# Designing an antibody Fv against a Clostridium BRO family protein

The target is a BRO family protein from Clostridium: MKNNLLTKMTEFEGQKVEIIIEENVLFELYSTGMALGYIKKNNIGKIYPQKDRIDKIIKNAEITPCVHGVHTYLTEDMLYDFMLESRTEKCKKFIN

The starting Fv, numbered sequentially along its heavy (H:) and light (L:) chains: VH: EVQLVESGGGLVQPGGSLRLSCAASGFTLIRYHMSWVRQAPGKGLEWVANIRPVFGLIYYLDSLKGRFTISRDNAKNSLYLQMNSLRAEDTAVYYCARPPLPKRPGPAPWGQGTLVTVSS VL: DIQMTQSPSSLSASVGDRVTITCRASQGNSQYLAWYQQKPGKAPKLLLYAASTLQSGVPSRFSGSGSGTDFTLTISSLQPEDFATYYCQQKYGLSLTFGQGTKVEIK

Co-folded model of the target and the binder:
Amino acid sequence: MKNNLLTKMTEFEGQKVEIIIEENVLFELYSTGMALGYIKKNNIGKIYPQKDRIDKIIKNAEITPCVHGVHTYLTEDMLYDFMLESRTEKCKKFIN
Amino acid sequence: EVQLVESGGGLVQPGGSLRLSCAASGFTLIRYHMSWVRQAPGKGLEWVANIRPVFGLIYYLDSLKGRFTISRDNAKNSLYLQMNSLRAEDTAVYYCARPPLPKRPGPAPWGQGTLVTVSS
Amino acid sequence: DIQMTQSPSSLSASVGDRVTITCRASQGNSQYLAWYQQKPGKAPKLLLYAASTLQSGVPSRFSGSGSGTDFTLTISSLQPEDFATYYCQQKYGLSLTFGQGTKVEIK
């Protein structure tokens, strides 16, 4: 009953980010990682998250994400910690 | 020390426009929730607009949607409030504020305020 | 939409009194419930955040409690510098909302 799973999409610099708005805002982990520059492309140009690098940042920053069903989410505080650990050009705007 | 300094207030006619600025020092503005808060003479505090640090998710007080625009400029470490189609009821002191973050103890600064008067 | 209702709207008290101000939210988020003090002609000052956590530099006579939708600010022994207007404030989802304020006046 808590944690309504109605998802919405927002956009950051051309990349879609899945969010849930409850009492707090939650950001889906891998769409967030893609929006922050952790993307890879296959031969036909389809884009995917760099899951291994995103997961490594989670581990190094000691983040425990929220799990809802099969999806993993970051709170705003967790996203901030993720960005402090990240070194992509998109994330540098928030560090410097 | 962290500081917020507003500027750009003044006297403006109804239907006019005004742009408020808030210069931040001692911290990187785009890393924090930033807000514009107003207070009409003799009245309480009212949140006008908020911008979130990461993806810049924005909230406006419903009655102000379409007339006011919050924005920020990382290079100038500044927050802005563009106010259009001003009305007498927009007369207030406008504050720039950084609300507290529960997991990041530290200052929660407010600026000194800048007066906007909408009058013929 | 979230509504924040403070009680009382005003009160008169003497130095040394215990003062209690309540705030009721239509939907609560205690993690982001804050209390502010404002004196005439000045910007608001943060007293408490996360419902009960005292901001650095704020005297220990200020305390906060509550969860769910009901929150309380207490001043254990009112001092002359505490005569001011007090606001509760909450972040819920994308919105931030102030209560209407409580004016604390000298009796």
């Amino acid at each position: 009953m808590k944690n309504n799973l109605l998802t919405k999409m927002t956009e950051f610099e051309g990349q879609k980010v899945e969010i849930i708005i409850e009492e707090n805002v939650l950001f889906e982990l891998y769409s967030t990682g893609m929006a922050l520059g952790y993307i890879k492309k296959n031969n036909i140009g389809k884009i995917y998250p760099q899951k291994d690098r995103i997961d490594k940042i989670i581990k190094n920053a000691e983040i425990t994400p929220c799990v809802h069903g099969v999806h993993t989410y970051l709170t705003e505080d967790m996203l901030y910690d993720f960005m402090l650990e990240s070194r992509t050009e998109k994330c540098k705007k928030f560090i410097n | 020390e962290v500081q917020l300094v507003e500027s750009g207030g003044g006297l403006v006619q109804p239907g006019g426009s005004l742009r408020l600025s808030c210069a931040a020092s001692g911290f990187t503005l785009i890393r924090y929730h930033m807000s514009w808060v107003r207070q009409a003479p003799g009245k309480g505090l009212e949140w006008v607009a908020n911008i979130r640090p990461v993806f810049g998710l924005i909230y406006y007080l419903d009655s102000l949607k379409g007339r006011f625009t919050i924005s920020r400029d990382n290079a100038k470490n500044s927050l802005y409030l563009q106010m259009n189609s001003l009305r007498a009821e927009d007369t207030a002191v406008y504050y720039c504020a950084r609300p507290p973050l529960p997991k990041r103890p530290g200052p929660a600064p407010w600026g000194q305020g800048t007066l906007v008067t909408v009058s013929s | 939409d979230i509504q924040m209702t403070q009680s009382p709207s005003s009160l008169s008290a003497s130095v040394g009194d215990r003062v209690t101000i309540t705030c009721r939210a239509s939907q609560g988020n205690s993690q982001y419930l804050a209390w502010y003090q404002q004196k005439p002609g000045k910007a608001p000052k943060l007293l408490l955040y996360a419902a009960s956590t005292l901001q650095s530099g704020v005297p220990s006579r200020f305390s906060g409690s509550g969860s769910g939708t009901d929150f309380t600010l207490t001043i254990s022994s009112l001092q002359p510098e505490d005569f001011a207007t007090y606001y509760c404030q909450q972040k819920y989802g994308l919105s931030l909302t102030f209560g209407q304020g409580t004016k604390v006046e000298i009796k």

All structures and binding effects here are computational predictions, with no experimental measurements behind them.

## L:Y92E

The first design puts glutamate in place of L:Tyr92, which rests against the target's Glu23. Target residues carry no prefix throughout.

The variant is predicted to have lower affinity, so the starting design remains the current lead. No reliable pose emerges, but a likely cause is that an acid beside Glu23 brings repulsion where the ring offered packing.

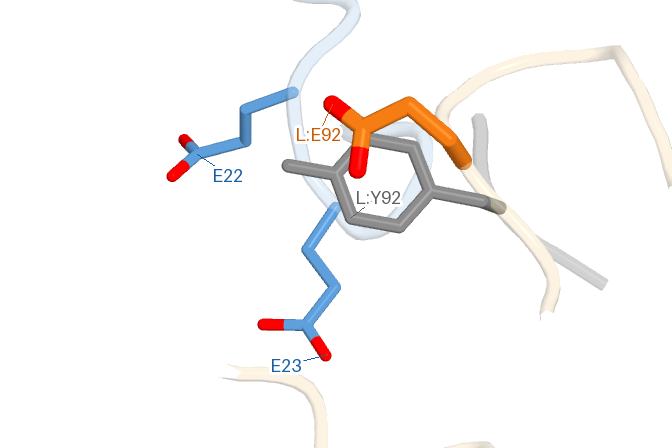
L:Y92E near target Glu22 and Glu23, with the old side chain in gray, the new one in orange and target residues in blue. Each close-up shows one of several predicted models, with close polar atoms joined by dashes; a bond that most other predictions lack is treated as absent in the text.

## L:G93P

L:Gly93, in CDR-L3, makes a backbone-to-backbone hydrogen bond with Glu23. This design replaces it with proline.

Binding would probably be severely compromised, and the complex cannot be modelled with confidence. Proline lacks an amide hydrogen and restricts the backbone, either of which could disrupt the pairing of the two loops.

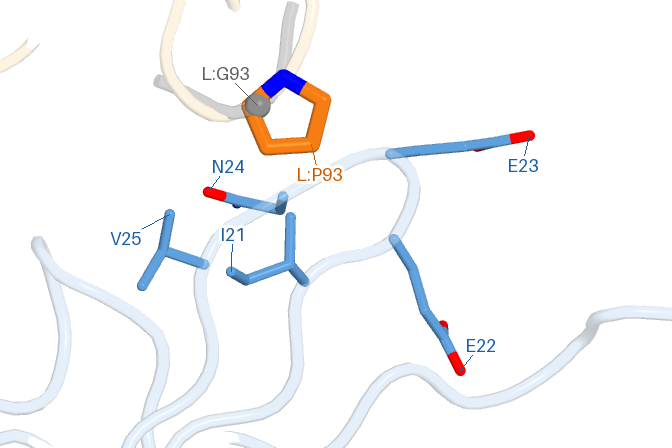
L:G93P beside the target stretch from Ile21 to Val25.

## H:F55N

H:Phe55, in CDR-H2, nestles among the target's Phe12, Val17, Phe27, Thr32, Ala35, Leu36 and Leu79. Here it becomes asparagine.

The variant is a much weaker predicted binder than the current lead and has no dependable pose. A small polar amide presumably leaves this largely hydrophobic pocket underfilled.

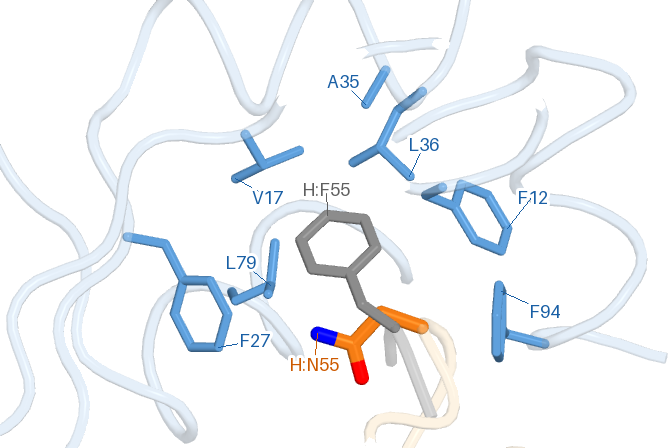
H:F55N laid onto the current lead's pose, among target residues including Phe12, Phe27 and Leu79.

## L:G93Y

This design trades L:Gly93, the backbone partner of Glu23, for tyrosine.

The modelled complex binds far less tightly, and its arrangement is uncertain. Tyrosine keeps the amide hydrogen that proline lacks, so the two results together suggest a need for glycine's small size or backbone freedom.

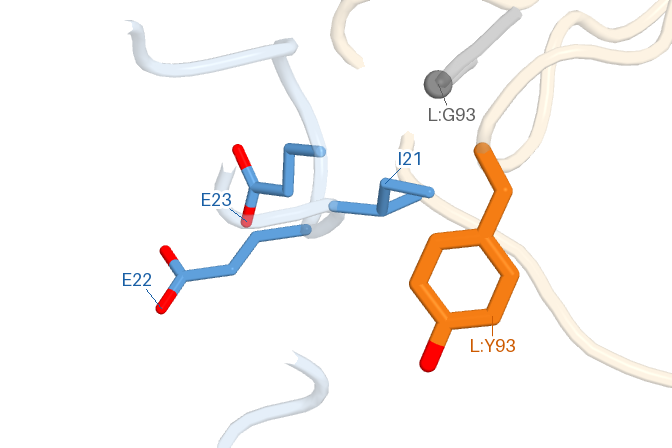
L:G93Y near target Ile21, Glu22 and Glu23.

## H:F55N and L:N29Y

Asparagine again replaces the pocket-filling H:Phe55, now alongside tyrosine at L:Asn29. That CDR-L1 residue lies against Glu23 and hydrogen-bonds to both its backbone and Asn24.

With both in place, predicted binding is much weaker, and no trustworthy pose appears. H:F55N causes a large drop alone, so all we learn about L:N29Y is that it does not rescue it.

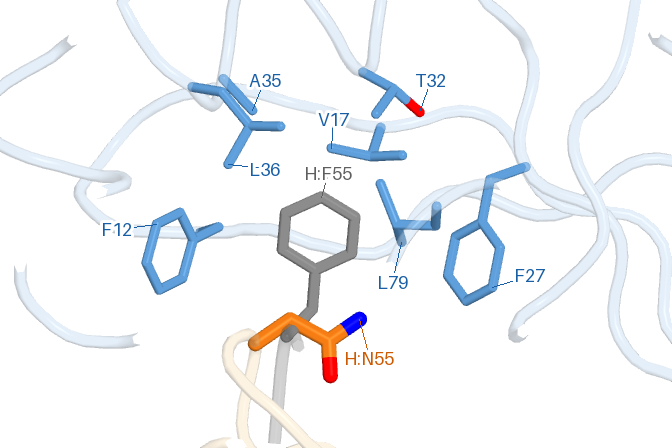
H:F55N from the double variant, laid onto the current lead's pose near target Phe12, Phe27 and Leu36.

## H:L57R

H:Leu57 sits against Thr10 and Phe27 on the target's strands. This design swaps it for arginine.

Judged against the current lead, the variant's predicted hold is far looser. Its placement is unresolved, but a long, charged side chain is plausibly a poor match for this mostly nonpolar surface.

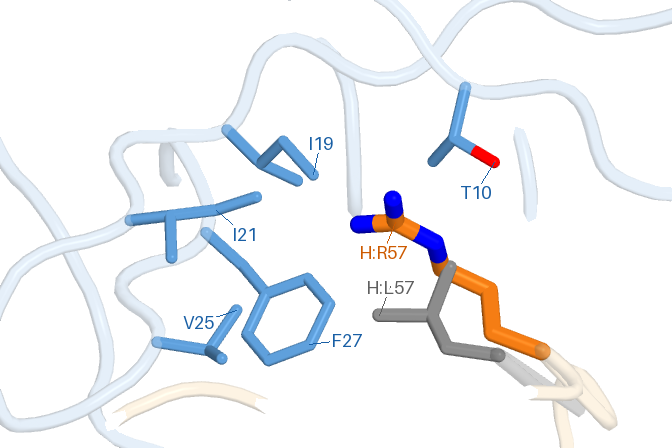
H:L57R laid onto the current lead's pose, near target Thr10, Ile19 and Phe27.

## H:F55W and L:N29R

Tryptophan takes over from H:Phe55 in the hydrophobic pocket, while arginine replaces L:Asn29 and its hydrogen bonds to Glu23 and Asn24.

The pair is predicted to lower affinity sharply and yields no convincing pose. Tryptophan may be too large, or arginine may spoil the short-range hydrogen bonds; this design cannot separate the two.

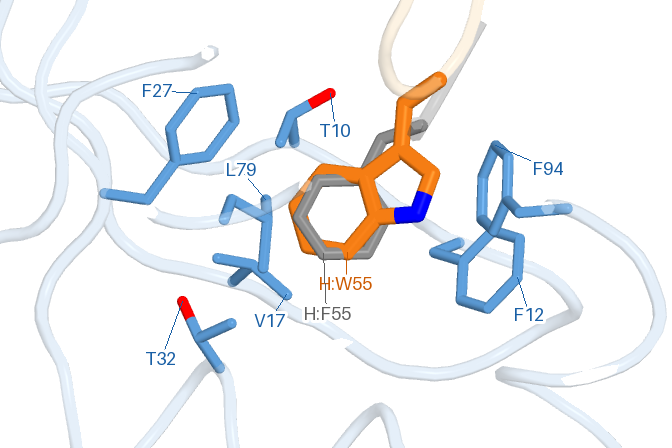
H:F55W among target residues including Phe12, Phe27 and Leu79.

## H:P53M and H:P99I

H:Pro53 in CDR-H2 becomes methionine, and H:Pro99 in CDR-H3 becomes isoleucine. Neither proline touches the target consistently.

Binding would probably improve, and this design becomes the current lead.

H:Met53 packs against Glu76 and Tyr80, while H:Ile99 still has no lasting contact. Elsewhere, H:Val54 reaches Phe12 and H:Leu101 reaches Tyr80, though H:Lys103 leaves Asp77. Methionine may fill unused space against the target helix, and removing either proline could let a loop settle differently. Neither replacement can be credited alone.

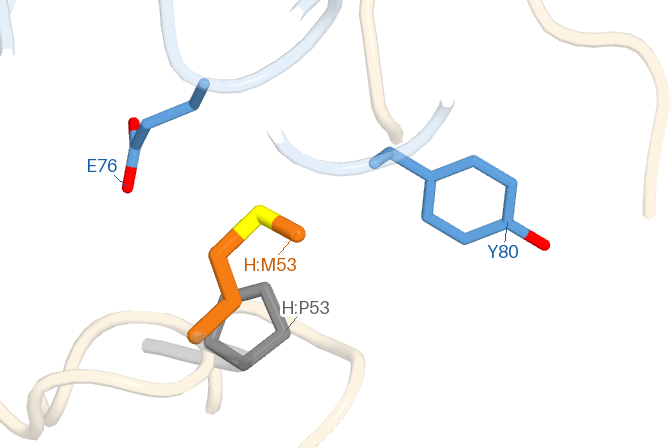
H:P53M beside target Glu76 and Tyr80.

## H:R104L

In the current lead, H:Arg104 of CDR-H3 lies against Asp77 and forms salt bridges with it and Asp81. This design substitutes leucine.

The variant is a weaker predicted binder and is set aside.

H:Leu104 packs on Tyr80, and H:Lys103 steps in to touch Asp77 and pair with Asp81. The recently gained contacts of H:Val54 and H:Leu101 disappear. This acidic part of the helix seems to suit arginine better than a hydrophobe, even with lysine partly compensating.

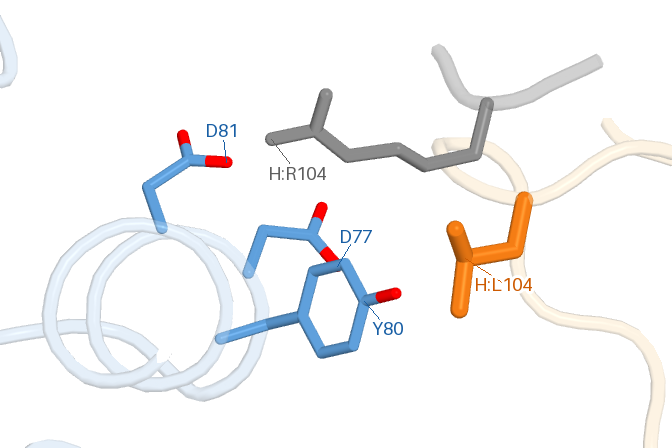
H:R104L near target Asp77, Tyr80 and Asp81.

## H:F55D

H:Phe55, still surrounded by Phe12, Val17, Phe27, Thr32, Leu36 and Leu79, now becomes aspartate.

The computed complex binds much less tightly and has no well-defined pose. As with asparagine, the ring's packing is probably lost, with the added cost of burying a charge.

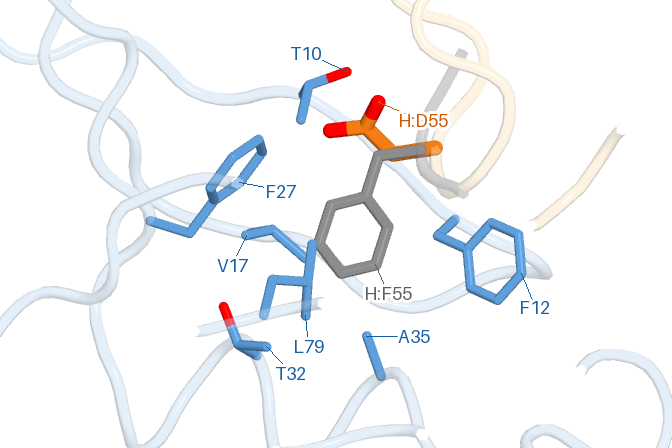
H:F55D laid onto the current lead's pose, near target Phe12, Val17 and Phe27.

## H:R52Q

H:Arg52 packs against Glu76 and forms a salt bridge with it. This design exchanges it for glutamine.

With H:R52Q in place, predicted binding is stronger, making this the current lead.

H:Gln52 only grazes Val25 and Glu76. However, H:His33 now meets Glu76, and H:Lys103 regains Asp77, adding a backbone hydrogen bond. H:Val54 loses Phe12 and H:Leu57 loses Phe27. The contacts do not clearly explain the gain. Perhaps arginine crowds a site where L:Lys91 already balances the charge of Glu76.

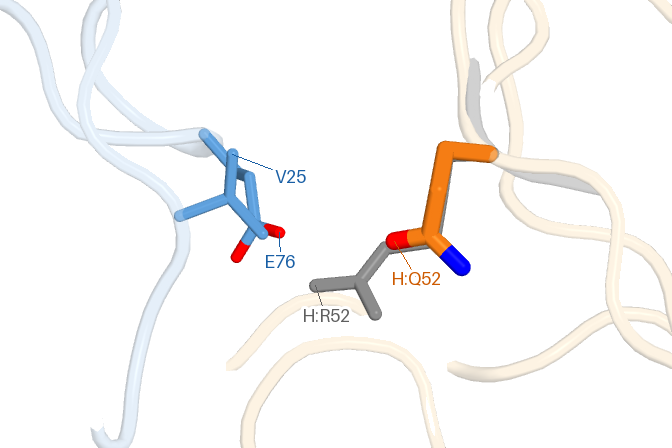
H:R52Q near target Val25 and Glu76.

## H:V54W

H:Val54 touches Leu79, Met83 and Phe94, all on target helices. Here it grows into tryptophan.

The variant's modelled hold is looser, so valine stays.

H:Trp54 contacts Phe27, Glu76, Leu79, Tyr80 and Met83, and hydrogen-bonds to Glu76. H:Lys103 gains a salt bridge to Asp77, and L:Leu94 gains Val25. Yet position 54 no longer touches Phe94, and both H:Arg31 and H:Tyr32 lose their hydrogen bonds to Tyr80. The bulky ring apparently wins its contacts at its neighbours' expense.

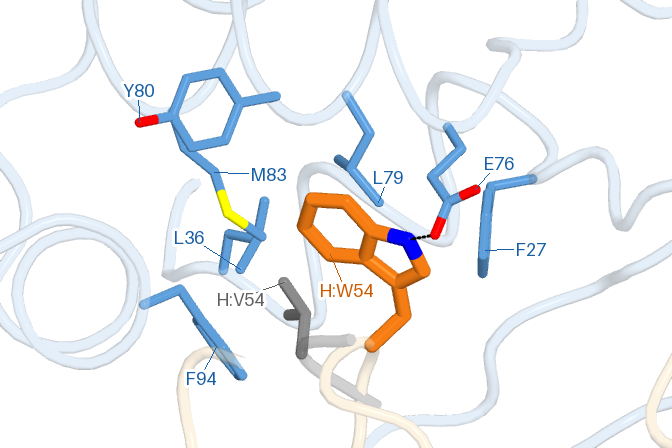
H:V54W among target residues including Leu79, Tyr80, Met83 and Phe94.

## H:Q52E and L:K91R

H:Gln52, in faint contact with Val25 and Glu76, becomes glutamate. L:Lys91, which forms a salt bridge with Glu76, becomes arginine.

The pair is predicted to preserve affinity, and the current lead is unchanged.

L:Arg91 keeps the salt bridge. H:Glu52 packs on Phe27 and Glu76 but brings like charges close together. H:Leu101 gains contact with Glu76 as H:His33 loses it. Better packing may offset repulsion, though the individual effects are unknown.

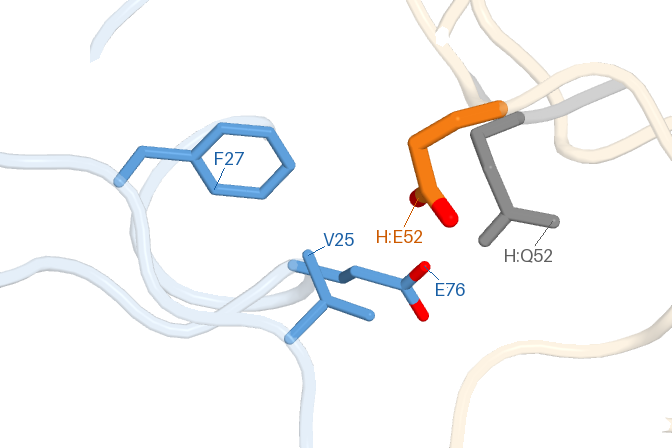
H:Q52E near target Val25, Phe27 and Glu76.

## L:Y32F

L:Tyr32 in CDR-L1 both packs against Glu76 and hydrogen-bonds to it. Phenylalanine removes its hydroxyl.

Binding would probably be about the same, and the replacement is not carried forward. L:Phe32 retains the packing, while H:Gln52 picks up a hydrogen bond to Glu76, which may make up for the one lost.

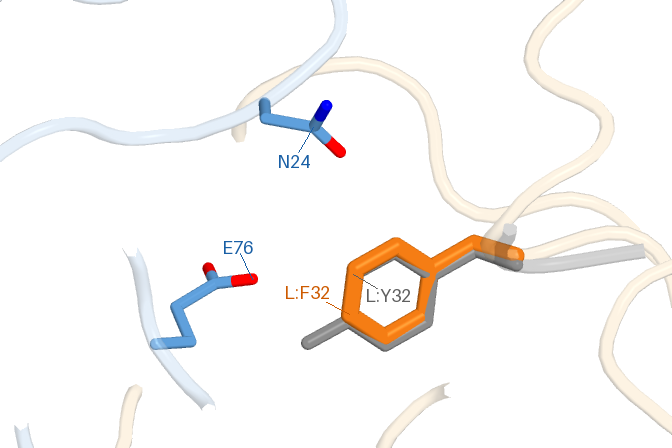
L:Y32F near target Asn24 and Glu76.

## H:H33S

H:His33, in CDR-H1, leans on Glu76. This design shrinks it to serine.

The variant is a stronger predicted binder and becomes the current lead.

H:Ser33 hydrogen-bonds to Glu76, as does H:Gln52. H:Leu101 now packs on Glu76 and L:Leu94 on Val25, while L:Tyr32 gives up its packing but keeps its hydrogen bond. The smaller side chain probably lets several donors gather around the carboxylate.

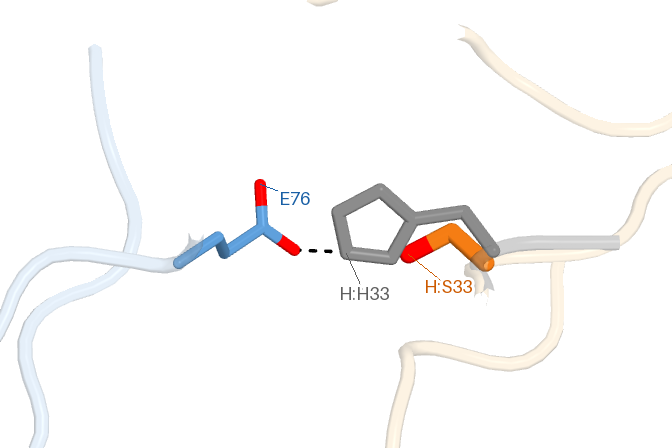
H:H33S beside target Glu76.

## The resulting design

The best design overall carries H:H33S, H:R52Q, H:P53M and H:P99I: VH: EVQLVESGGGLVQPGGSLRLSCAASGFTLIRYSMSWVRQAPGKGLEWVANIQMVFGLIYYLDSLKGRFTISRDNAKNSLYLQMNSLRAEDTAVYYCARIPLPKRPGPAPWGQGTLVTVSS VL: DIQMTQSPSSLSASVGDRVTITCRASQGNSQYLAWYQQKPGKAPKLLLYAASTLQSGVPSRFSGSGSGTDFTLTISSLQPEDFATYYCQQKYGLSLTFGQGTKVEIK

It is predicted to bind far better than the starting Fv, and its interface is modelled with confidence.

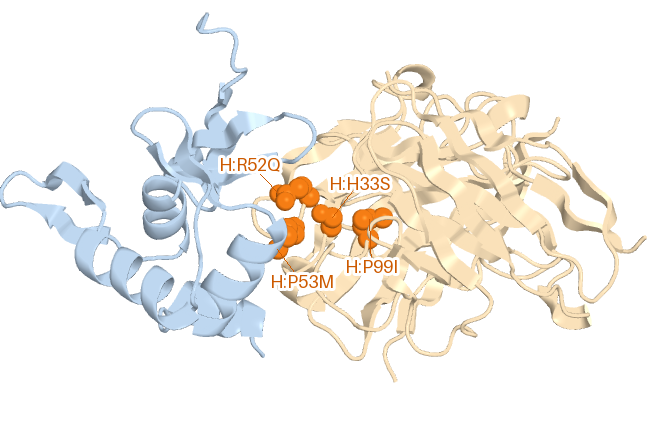
The final complex, with the target in pale blue, the binder in pale orange and the replaced side chains as orange spheres.

## What this target wants

The predictions favor a hydrophobic anchor: phenylalanine at H:55, in the pocket lined by Phe12, Val17, Phe27 and Leu79, flanked by compact valine at H:54 and leucine at H:57. They disfavor small polar or acidic residues at H:55, tryptophan at H:54 and arginine at H:57.

Around Glu76, they favor modest hydrogen-bond donors, serine at H:33 and glutamine at H:52, with a positive partner at L:91. The hydroxyl of L:Tyr32 appears dispensable. Further along that helix, Asp81 prefers arginine at H:104 to leucine. Tyr80 takes hydrogen bonds from H:Arg31 and H:Tyr32 and packing from H:Met53, whose support comes only in combination with H:Ile99.

At the Glu23 loop, the predictions favor glycine at L:93 for close backbone pairing, and tyrosine rather than an acid at L:92. Throughout, they reward side chains that fit alongside their neighbours, even at the price of a salt bridge.